# Reading a mixed greasy-and-acidic patch on a globin: a nanobody worked example

The target is a globin from Motilimonas, a member of the heme-binding protein family. The site is awkward because it mixes two chemistries. Leu29, Leu33, Ile35, Ala36, Pro39, Phe45, Ile48 and Leu50 offer greasy surface, while Glu32, Glu47 and Asp49 put negative charge right beside it. A binder has to cover the first without stranding the second.

Target sequence: MMKNFDQIFNDSYERIIYRGDQGDAFFSLFYELFIASSPAVAEMFREIDLSKQKLMLQRSLYLAMDFASTRIETEAIKKYADVHGPSQLDVPANMYVLWLEALIKAVKSHDPRFNADIELAWKLVLSPLILYMSAHSS

The binder is a nanobody, numbered here sequentially along the chain rather than by an antibody scheme.

Starting binder sequence: EVQLVESGGGLVQPGGSLRLSCAASDYSVSDYFNGWYRQAPGKGREFVAAIHSAGGTFYADSVKGRFTISRDNSKNTVYLQMNSLRAEDTAVYYCAALDSKGKARMYWGQGTQVTVSS

Predicted starting complex, target first:
Amino acid sequence: MMKNFDQIFNDSYERIIYRGDQGDAFFSLFYELFIASSPAVAEMFREIDLSKQKLMLQRSLYLAMDFASTRIETEAIKKYADVHGPSQLDVPANMYVLWLEALIKAVKSHDPRFNADIELAWKLVLSPLILYMSAHSS
Amino acid sequence: EVQLVESGGGLVQPGGSLRLSCAASDYSVSDYFNGWYRQAPGKGREFVAAIHSAGGTFYADSVKGRFTISRDNSKNTVYLQMNSLRAEDTAVYYCAALDSKGKARMYWGQGTQVTVSS
Repeated sequence: MMKNFDQIFNDSYERIIYRGDQGDAFFSLFYELFIASSPAVAEMFREIDLSKQKLMLQRSLYLAMDFASTRIETEAIKKYADVHGPSQLDVPANMYVLWLEALIKAVKSHDPRFNADIELAWKLVLSPLILYMSAHSS
Repeated sequence: EVQLVESGGGLVQPGGSLRLSCAASDYSVSDYFNGWYRQAPGKGREFVAAIHSAGGTFYADSVKGRFTISRDNSKNTVYLQMNSLRAEDTAVYYCAALDSKGKARMYWGQGTQVTVSS
């Protein structure tokens, strides 16, 4: 029987959000783990208002889900890549690896049913956006 | 002003154990994300372990199963228990605290040397 990784991802995401805080603790932990993952990331986020960043993460996850499903290069995807690319923020490709690792650690911490299938589901949903972003990086 | 002071470093044989301490002042360790980092000679500073304000713990893959981060809120201290030490664990170990309430800011201790050698 084929596993439906989109459904596995959606169920995991809903369990994380239904913690009574609309995912705020999950988003906070993600940024703490990402910032802690290296001194270079810590310097990039020095004095950045994390409350705005948590909103941007939620939007990024919706963008990733849509791109994984449709594979359509929308204007929203292009703008997202442009902001992070060489002409603006110039995010290096290796930071997307740290970003994904921090996200998976946050999922493991917040999903009480976390297992290998859930880890794979999150990676499968996020990988198309991450590959797109890496291809548009320096 | 947030201050962090590491202690407990030293020279140890491979397979040995050390316990590092990070005494914190001007903040409560229970309110911050606290971590340990290390820097080997000629290399960049790398993440080792962290403990969330709610108590969850996180480890670099290279130390999982050998190192344990913990804290004692009554002593305002964070610990790193290092077991089964290897030569590649030789480094200066830094404790750090992340203030993530509002604007992100990382605070660092001065470091303590750990040397694993025969």

In the starting model, three binder regions share the work. Phe33 in CDR1 and Phe58 in CDR2 cover greasy helix residues, and CDR3 runs along the loop from Glu47 to Leu50. Framework residues Tyr37 and Arg45 sit against the target's Ala36 and Pro39.

All of this is computed, not measured: the poses are models, and each binding change is read from how a structure predictor scores that variant's interface.

## Serine 53 to arginine

The first candidate changes one CDR2 residue of the binder, serine 53 to arginine. Ser53 has no steady contact with the target in the parent. The mutation is predicted to be neutral, so the parent stays as it is. The model does show Arg53 forming a salt bridge with the target's Glu32. Perhaps the gain in charge pairing is offset by the cost of holding a long, flexible side chain still.

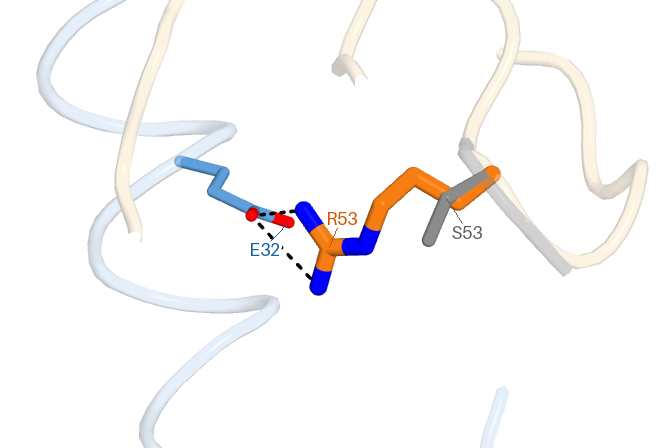
Close-up of serine 53 to arginine, with the old side chain in gray, the new one in orange and the target's Glu32 in blue. Only one of the repeated predictions is pictured each time, with dashes for its possible hydrogen bonds; the text follows the consensus of the predictions, so the two can differ.

## Histidine 52 to lysine, leucine 98 to valine, glycine 102 to valine

This candidate carries three mutations. In the parent, His52 (CDR2) packs against the target's Leu29 and hydrogen-bonds to Glu32. Leu98 (CDR3) packs against Glu32 and Ile35, and Gly102 (CDR3) pairs backbone to backbone with Leu50. Together the changes are predicted to be strongly deleterious, and the parent is kept. The model finds no dependable placement for any of the three new residues. Losing greasy surface at 98 may contribute, but the three effects can't be separated.

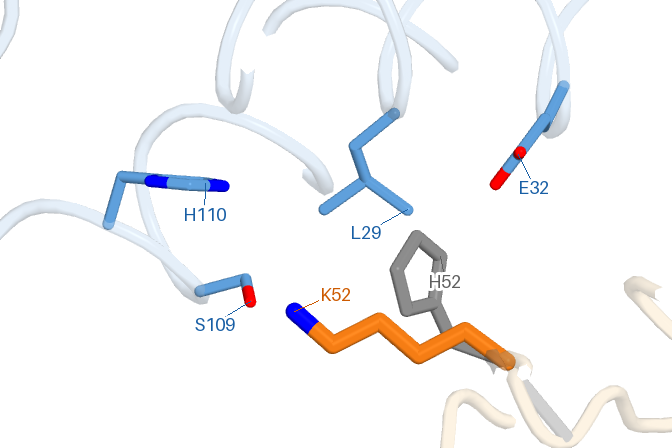
Close-up of histidine 52 to lysine, with the target's Leu29, Glu32, Ser109 and His110.

## Phenylalanine 33 to histidine, phenylalanine 58 to glutamine, glycine 102 to isoleucine

Here both binder phenylalanines change along with Gly102. Phe33 packs on the target's Glu32, Leu33 and Ala36; Phe58 covers Leu29, Leu33 and Ser109; Gly102 makes its backbone pairing with Leu50. The candidate scores far below the parent, which carries on unchanged. None of the new side chains has a pose worth trusting. Two greasy rings have given way to more polar groups, a likely penalty over this surface, though the share due to each mutation is unknown.

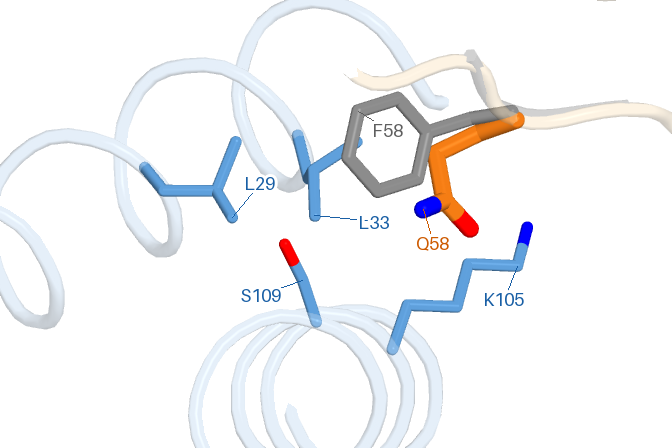
Close-up of phenylalanine 58 to glutamine, laid onto the earlier design's pose, with the target's Leu29, Leu33, Lys105 and Ser109.

## Phenylalanine 58 to serine, leucine 98 to alanine, arginine 105 to lysine

Again Phe58 and Leu98 change, with the same target contacts as before, and so does Arg105 in CDR3, which sits near the target's Arg46 with like charge. This trio is expected to hurt binding badly, so the parent remains. The modelled interface is too uncertain to assign new contacts. Two side chains have shrunk, which probably leaves greasy target surface uncovered. Lysine keeps the positive charge at 105, so that clash of charges isn't relieved.

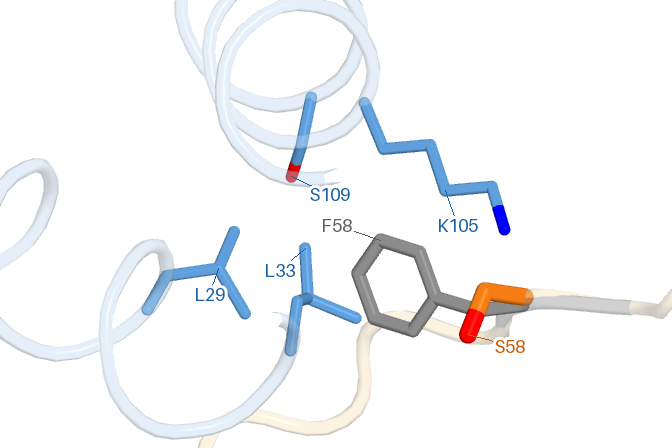
Close-up of phenylalanine 58 to serine, laid onto the earlier design's pose, with the target's Leu29, Leu33, Lys105 and Ser109.

## Histidine 52 to serine, phenylalanine 58 to tyrosine, serine 100 to threonine

Three more binder mutations arrive together. His52 touches Leu29 and Glu32, Phe58 covers Leu29, Leu33 and Ser109, and Ser100 (CDR3) hydrogen-bonds to and packs on Glu32. The combination is predicted to be beneficial and becomes the new parent. Ser52 now only grazes Leu29. Tyr58 still packs on Leu29 and Leu33 and adds a hydrogen bond to Ser109, while Thr100 keeps its hydrogen bond to Glu32 and reaches Leu50. The binder's Phe47 loses its packing on Ser37. Threonine's extra methyl group suits greasy Leu50, but which mutation drives the gain isn't resolved.

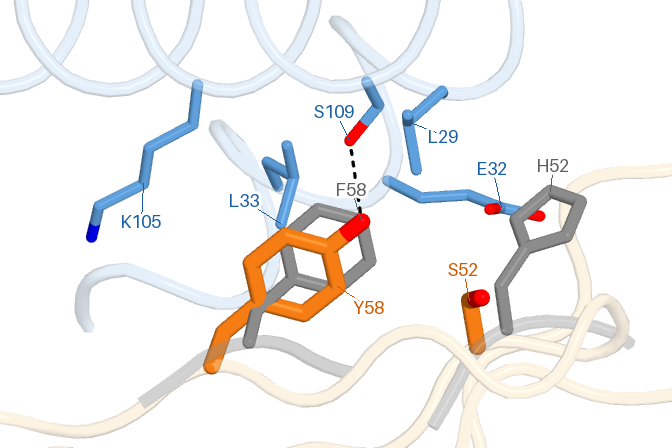
Close-up of phenylalanine 58 to tyrosine and histidine 52 to serine, with the target's Leu29, Glu32, Leu33, Lys105 and Ser109.

## Phenylalanine 33 to lysine, threonine 100 to tyrosine, alanine 104 to methionine

Now Phe33, Thr100 and Ala104 of the binder change at once. Phe33 packs on Glu32, Leu33 and Ala36, and Thr100 on Leu50 with a hydrogen bond to Glu32. Ala104 pairs by backbone with Glu47 and Ile48 and packs on Leu50. The candidate scores far below the parent, and the parent stands. No reliable new contacts can be read from the model. Lysine brings charge to a greasy spot and the other two bring bulk; any of these could be at fault.

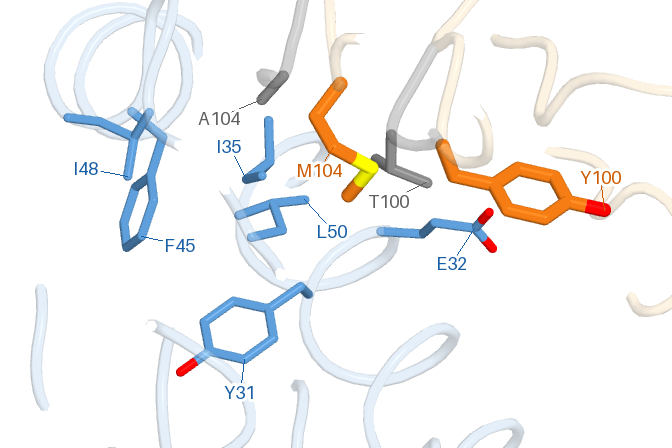
Close-up of alanine 104 to methionine and threonine 100 to tyrosine, laid onto the earlier design's pose, with the target's Tyr31, Glu32, Ile35, Phe45, Ile48 and Leu50.

## Tyrosine 58 to glutamine

This one isolates CDR2 position 58, where Tyr58 packs on the target's Leu29 and Leu33 and hydrogen-bonds to Ser109. Glutamine is predicted to be severely damaging here, and the parent doesn't move. The new residue's position is poorly defined. Glutamine can hydrogen-bond but has no ring to lay against two leucines, which is the probable problem.

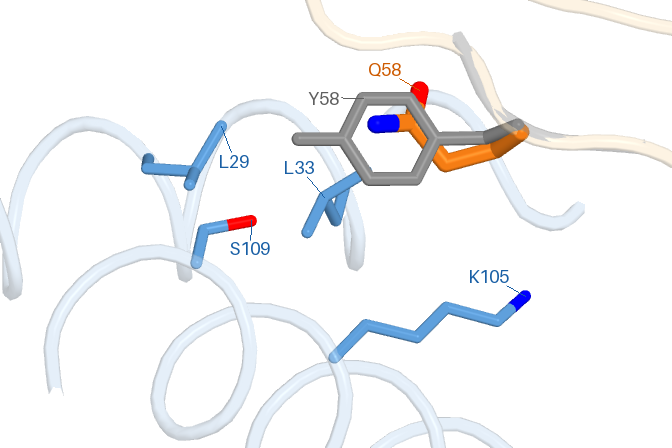
Close-up of tyrosine 58 to glutamine, laid onto the earlier design's pose, with the target's Leu29, Leu33, Lys105 and Ser109.

## Tyrosine 58 to phenylalanine

The same position again, now keeping the ring and removing only the hydroxyl that serves the hydrogen bond to Ser109. The mutation is predicted to be tolerated, with no real change in score, so tyrosine stays in the parent. Phe58 packs on Leu29, Leu33 and Ser109. The hydroxyl therefore seems to add little of its own.

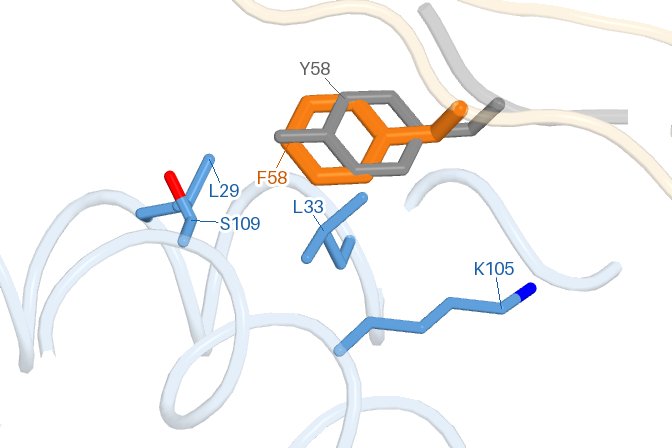
Close-up of tyrosine 58 to phenylalanine, with the target's Leu29, Leu33, Lys105 and Ser109.

## Alanine 104 to leucine

Ala104 sits in the middle of CDR3, paired by backbone with the target's Glu47 and Ile48 and packed on Leu50. Swapping in leucine is expected to hurt a great deal, and the parent is retained. The model gives no firm placement for Leu104. Since leucine is greasy too, size looks like the likelier objection.

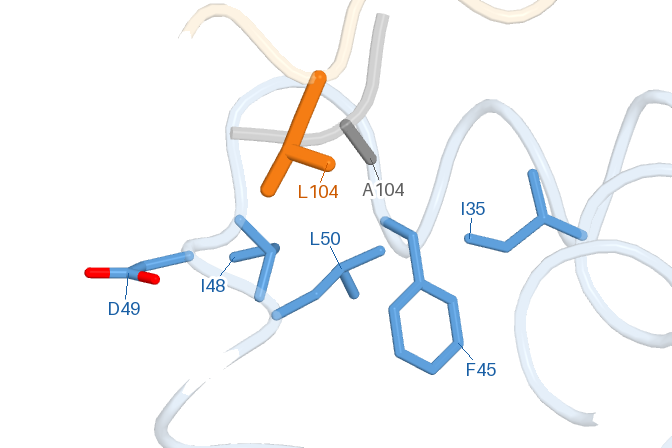
Close-up of alanine 104 to leucine, laid onto the earlier design's pose, with the target's Ile35, Phe45, Ile48, Asp49 and Leu50.

## Phenylalanine 33 to asparagine

Phe33, in CDR1, packs on the target's Glu32, Leu33 and Ala36. Asparagine in its place scores far below the parent, which is kept. Where Asn33 would sit is unclear from the model. A small polar side chain is a poor substitute for greasy cover near Leu33 and Ala36, and that probably explains the drop.

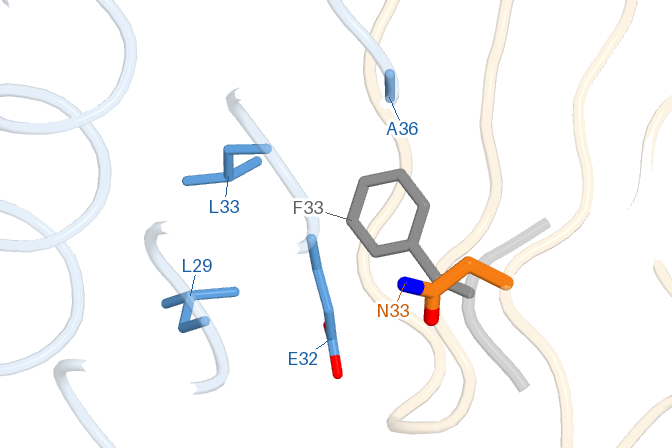
Close-up of phenylalanine 33 to asparagine, with the target's Leu29, Glu32, Leu33 and Ala36.

## Alanine 104 to methionine

Methionine returns at position 104, this time alone. The alanine it replaces has the backbone pairing with Glu47 and Ile48 and the packing on Leu50. The mutation is predicted to be highly deleterious, leaving the parent in place. Yet the model keeps the backbone pairing and shows Met104 packing on Ile35, Phe45, Ile48 and Leu50. More contacts, much lower score: the contact list doesn't explain it, though a strained fit for the larger side chain is possible.

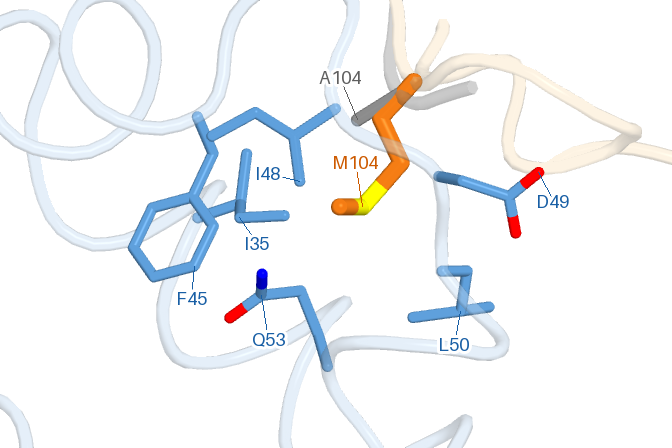
Close-up of alanine 104 to methionine, with the target's Ile35, Phe45, Ile48, Asp49, Leu50 and Gln53.

## Lysine 103 to leucine

Next door in CDR3, Lys103 packs on the target's Glu47 and Ile48. Leucine is predicted to be far worse here, so lysine remains in the parent. Leu103 packs on Glu47 and Asp49 instead. That puts a greasy side chain against two acids and removes a positive charge that suits them, a plausible reason for the loss.

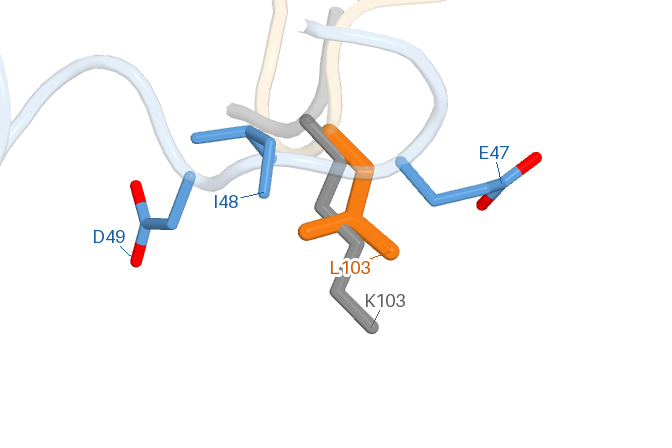
Close-up of lysine 103 to leucine, with the target's Glu47, Ile48 and Asp49.

## Tyrosine 58 to leucine

Position 58 gets a greasy side chain without a ring. Tyr58's contacts are still Leu29, Leu33 and the hydrogen bond to Ser109. The candidate scores far below the parent, and tyrosine stays. Leu58 has no well-defined pose. As phenylalanine is tolerated here, greasiness alone appears insufficient, and the broad aromatic ring seems to matter.

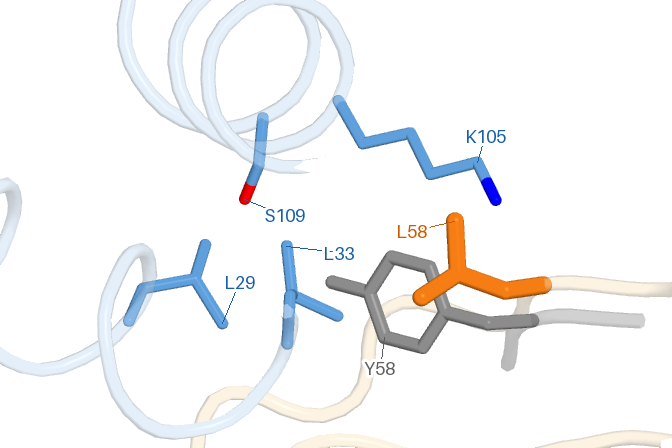
Close-up of tyrosine 58 to leucine, with the target's Leu29, Leu33, Lys105 and Ser109.

## Serine 52 to alanine

In CDR2, Ser52 only grazes the target's Leu29. Changing it to alanine is predicted to be advantageous, and the result is the new parent. Ala52 makes slight contact with Leu29 and Glu32. Neighbouring Ser53 now hydrogen-bonds to Glu32 through both its backbone and its side chain. On the debit side, Phe33 no longer packs on the target's Leu33, and Tyr58 loses its hydrogen bond to Ser109. Removing a hydroxyl that had no partner may help, but the contacts shift too broadly to be sure.

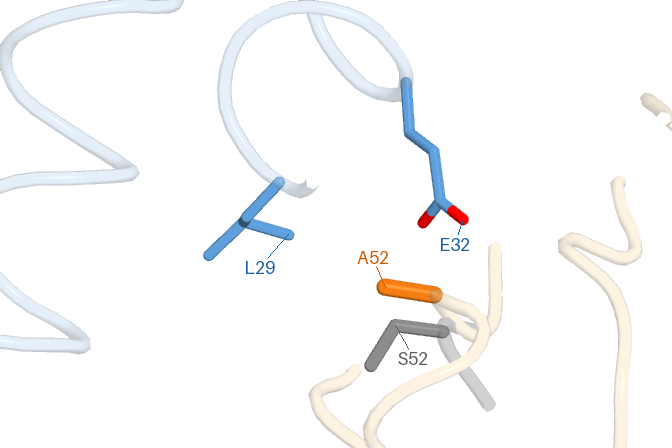
Close-up of serine 52 to alanine, with the target's Leu29 and Glu32.

## Phenylalanine 33 to leucine

In the current parent, the binder's Phe33 packs on the target's Glu32 and Ala36. The leucine mutation scores above the parent and is carried forward. The binder's Leu33 touches the same two residues. Elsewhere, Tyr37 gains packing on Pro39, Leu98 on Ala36 and Thr100 on Glu32. A smaller greasy side chain may let its neighbours settle closer.

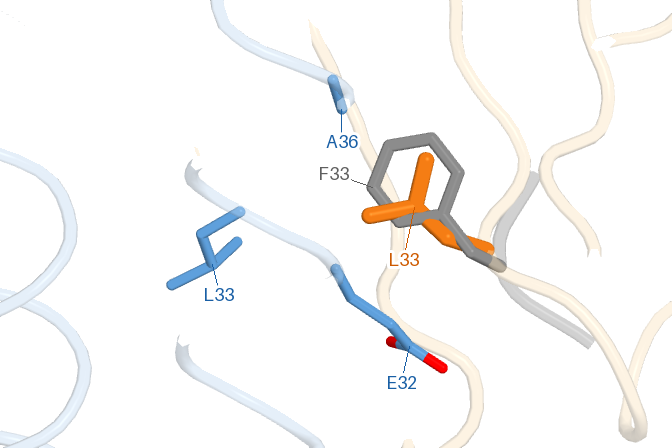
Close-up of phenylalanine 33 to leucine, with the target's Glu32, Leu33 and Ala36.

## The design that comes out on top

This last parent is the overall best, predicted to score far above the starting binder. It carries leucine 33, alanine 52, tyrosine 58 and threonine 100, and its modelled interface is confident.

Final binder sequence: EVQLVESGGGLVQPGGSLRLSCAASDYSVSDYLNGWYRQAPGKGREFVAAIASAGGTYYADSVKGRFTISRDNSKNTVYLQMNSLRAEDTAVYYCAALDTKGKARMYWGQGTQVTVSS

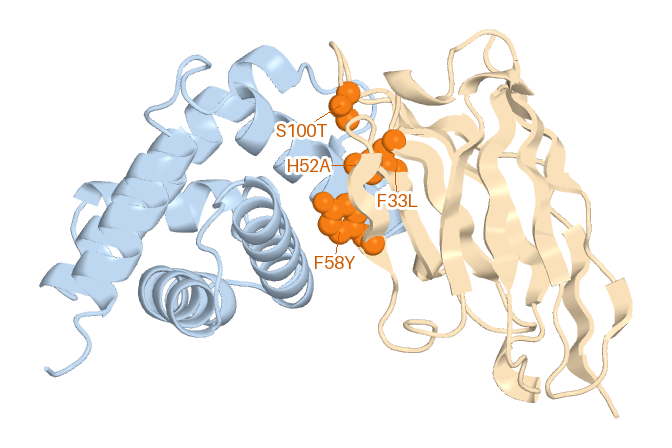
The whole final complex, with the target in pale blue, the binder in pale orange and the side chains that differ from the start as orange spheres.

## What this target wants from a binder

The predictions favor a greasy side chain at binder position 33, beside Glu32 and Ala36. Leucine scores above phenylalanine and asparagine far below; histidine and lysine also appear in failing candidates, but only alongside other mutations. At 58 they favor an aromatic ring near Leu33: tyrosine and phenylalanine are equivalent, while leucine and glutamine both fail alone.

In CDR3, keep lysine 103 against Glu47, Ile48 and Asp49, and keep alanine 104 small, since leucine and methionine are each predicted to be very damaging. Threonine 100, touching Glu32 and Leu50, came in with a helpful group, so its own value is unproven. Leu98 and Gly102 were changed only within failing groups; leaving them alone is cautious rather than demonstrated.

Around Glu32, small residues do well. Alanine is favored over serine at 52, and Ser53 reaches the acid with hydrogen bonds, while an arginine salt bridge there brought no predicted gain. What to avoid is polar replacement of the greasy contacts at 33 and 58, extra bulk at 104, and the assumption that more contacts mean a better predicted binder.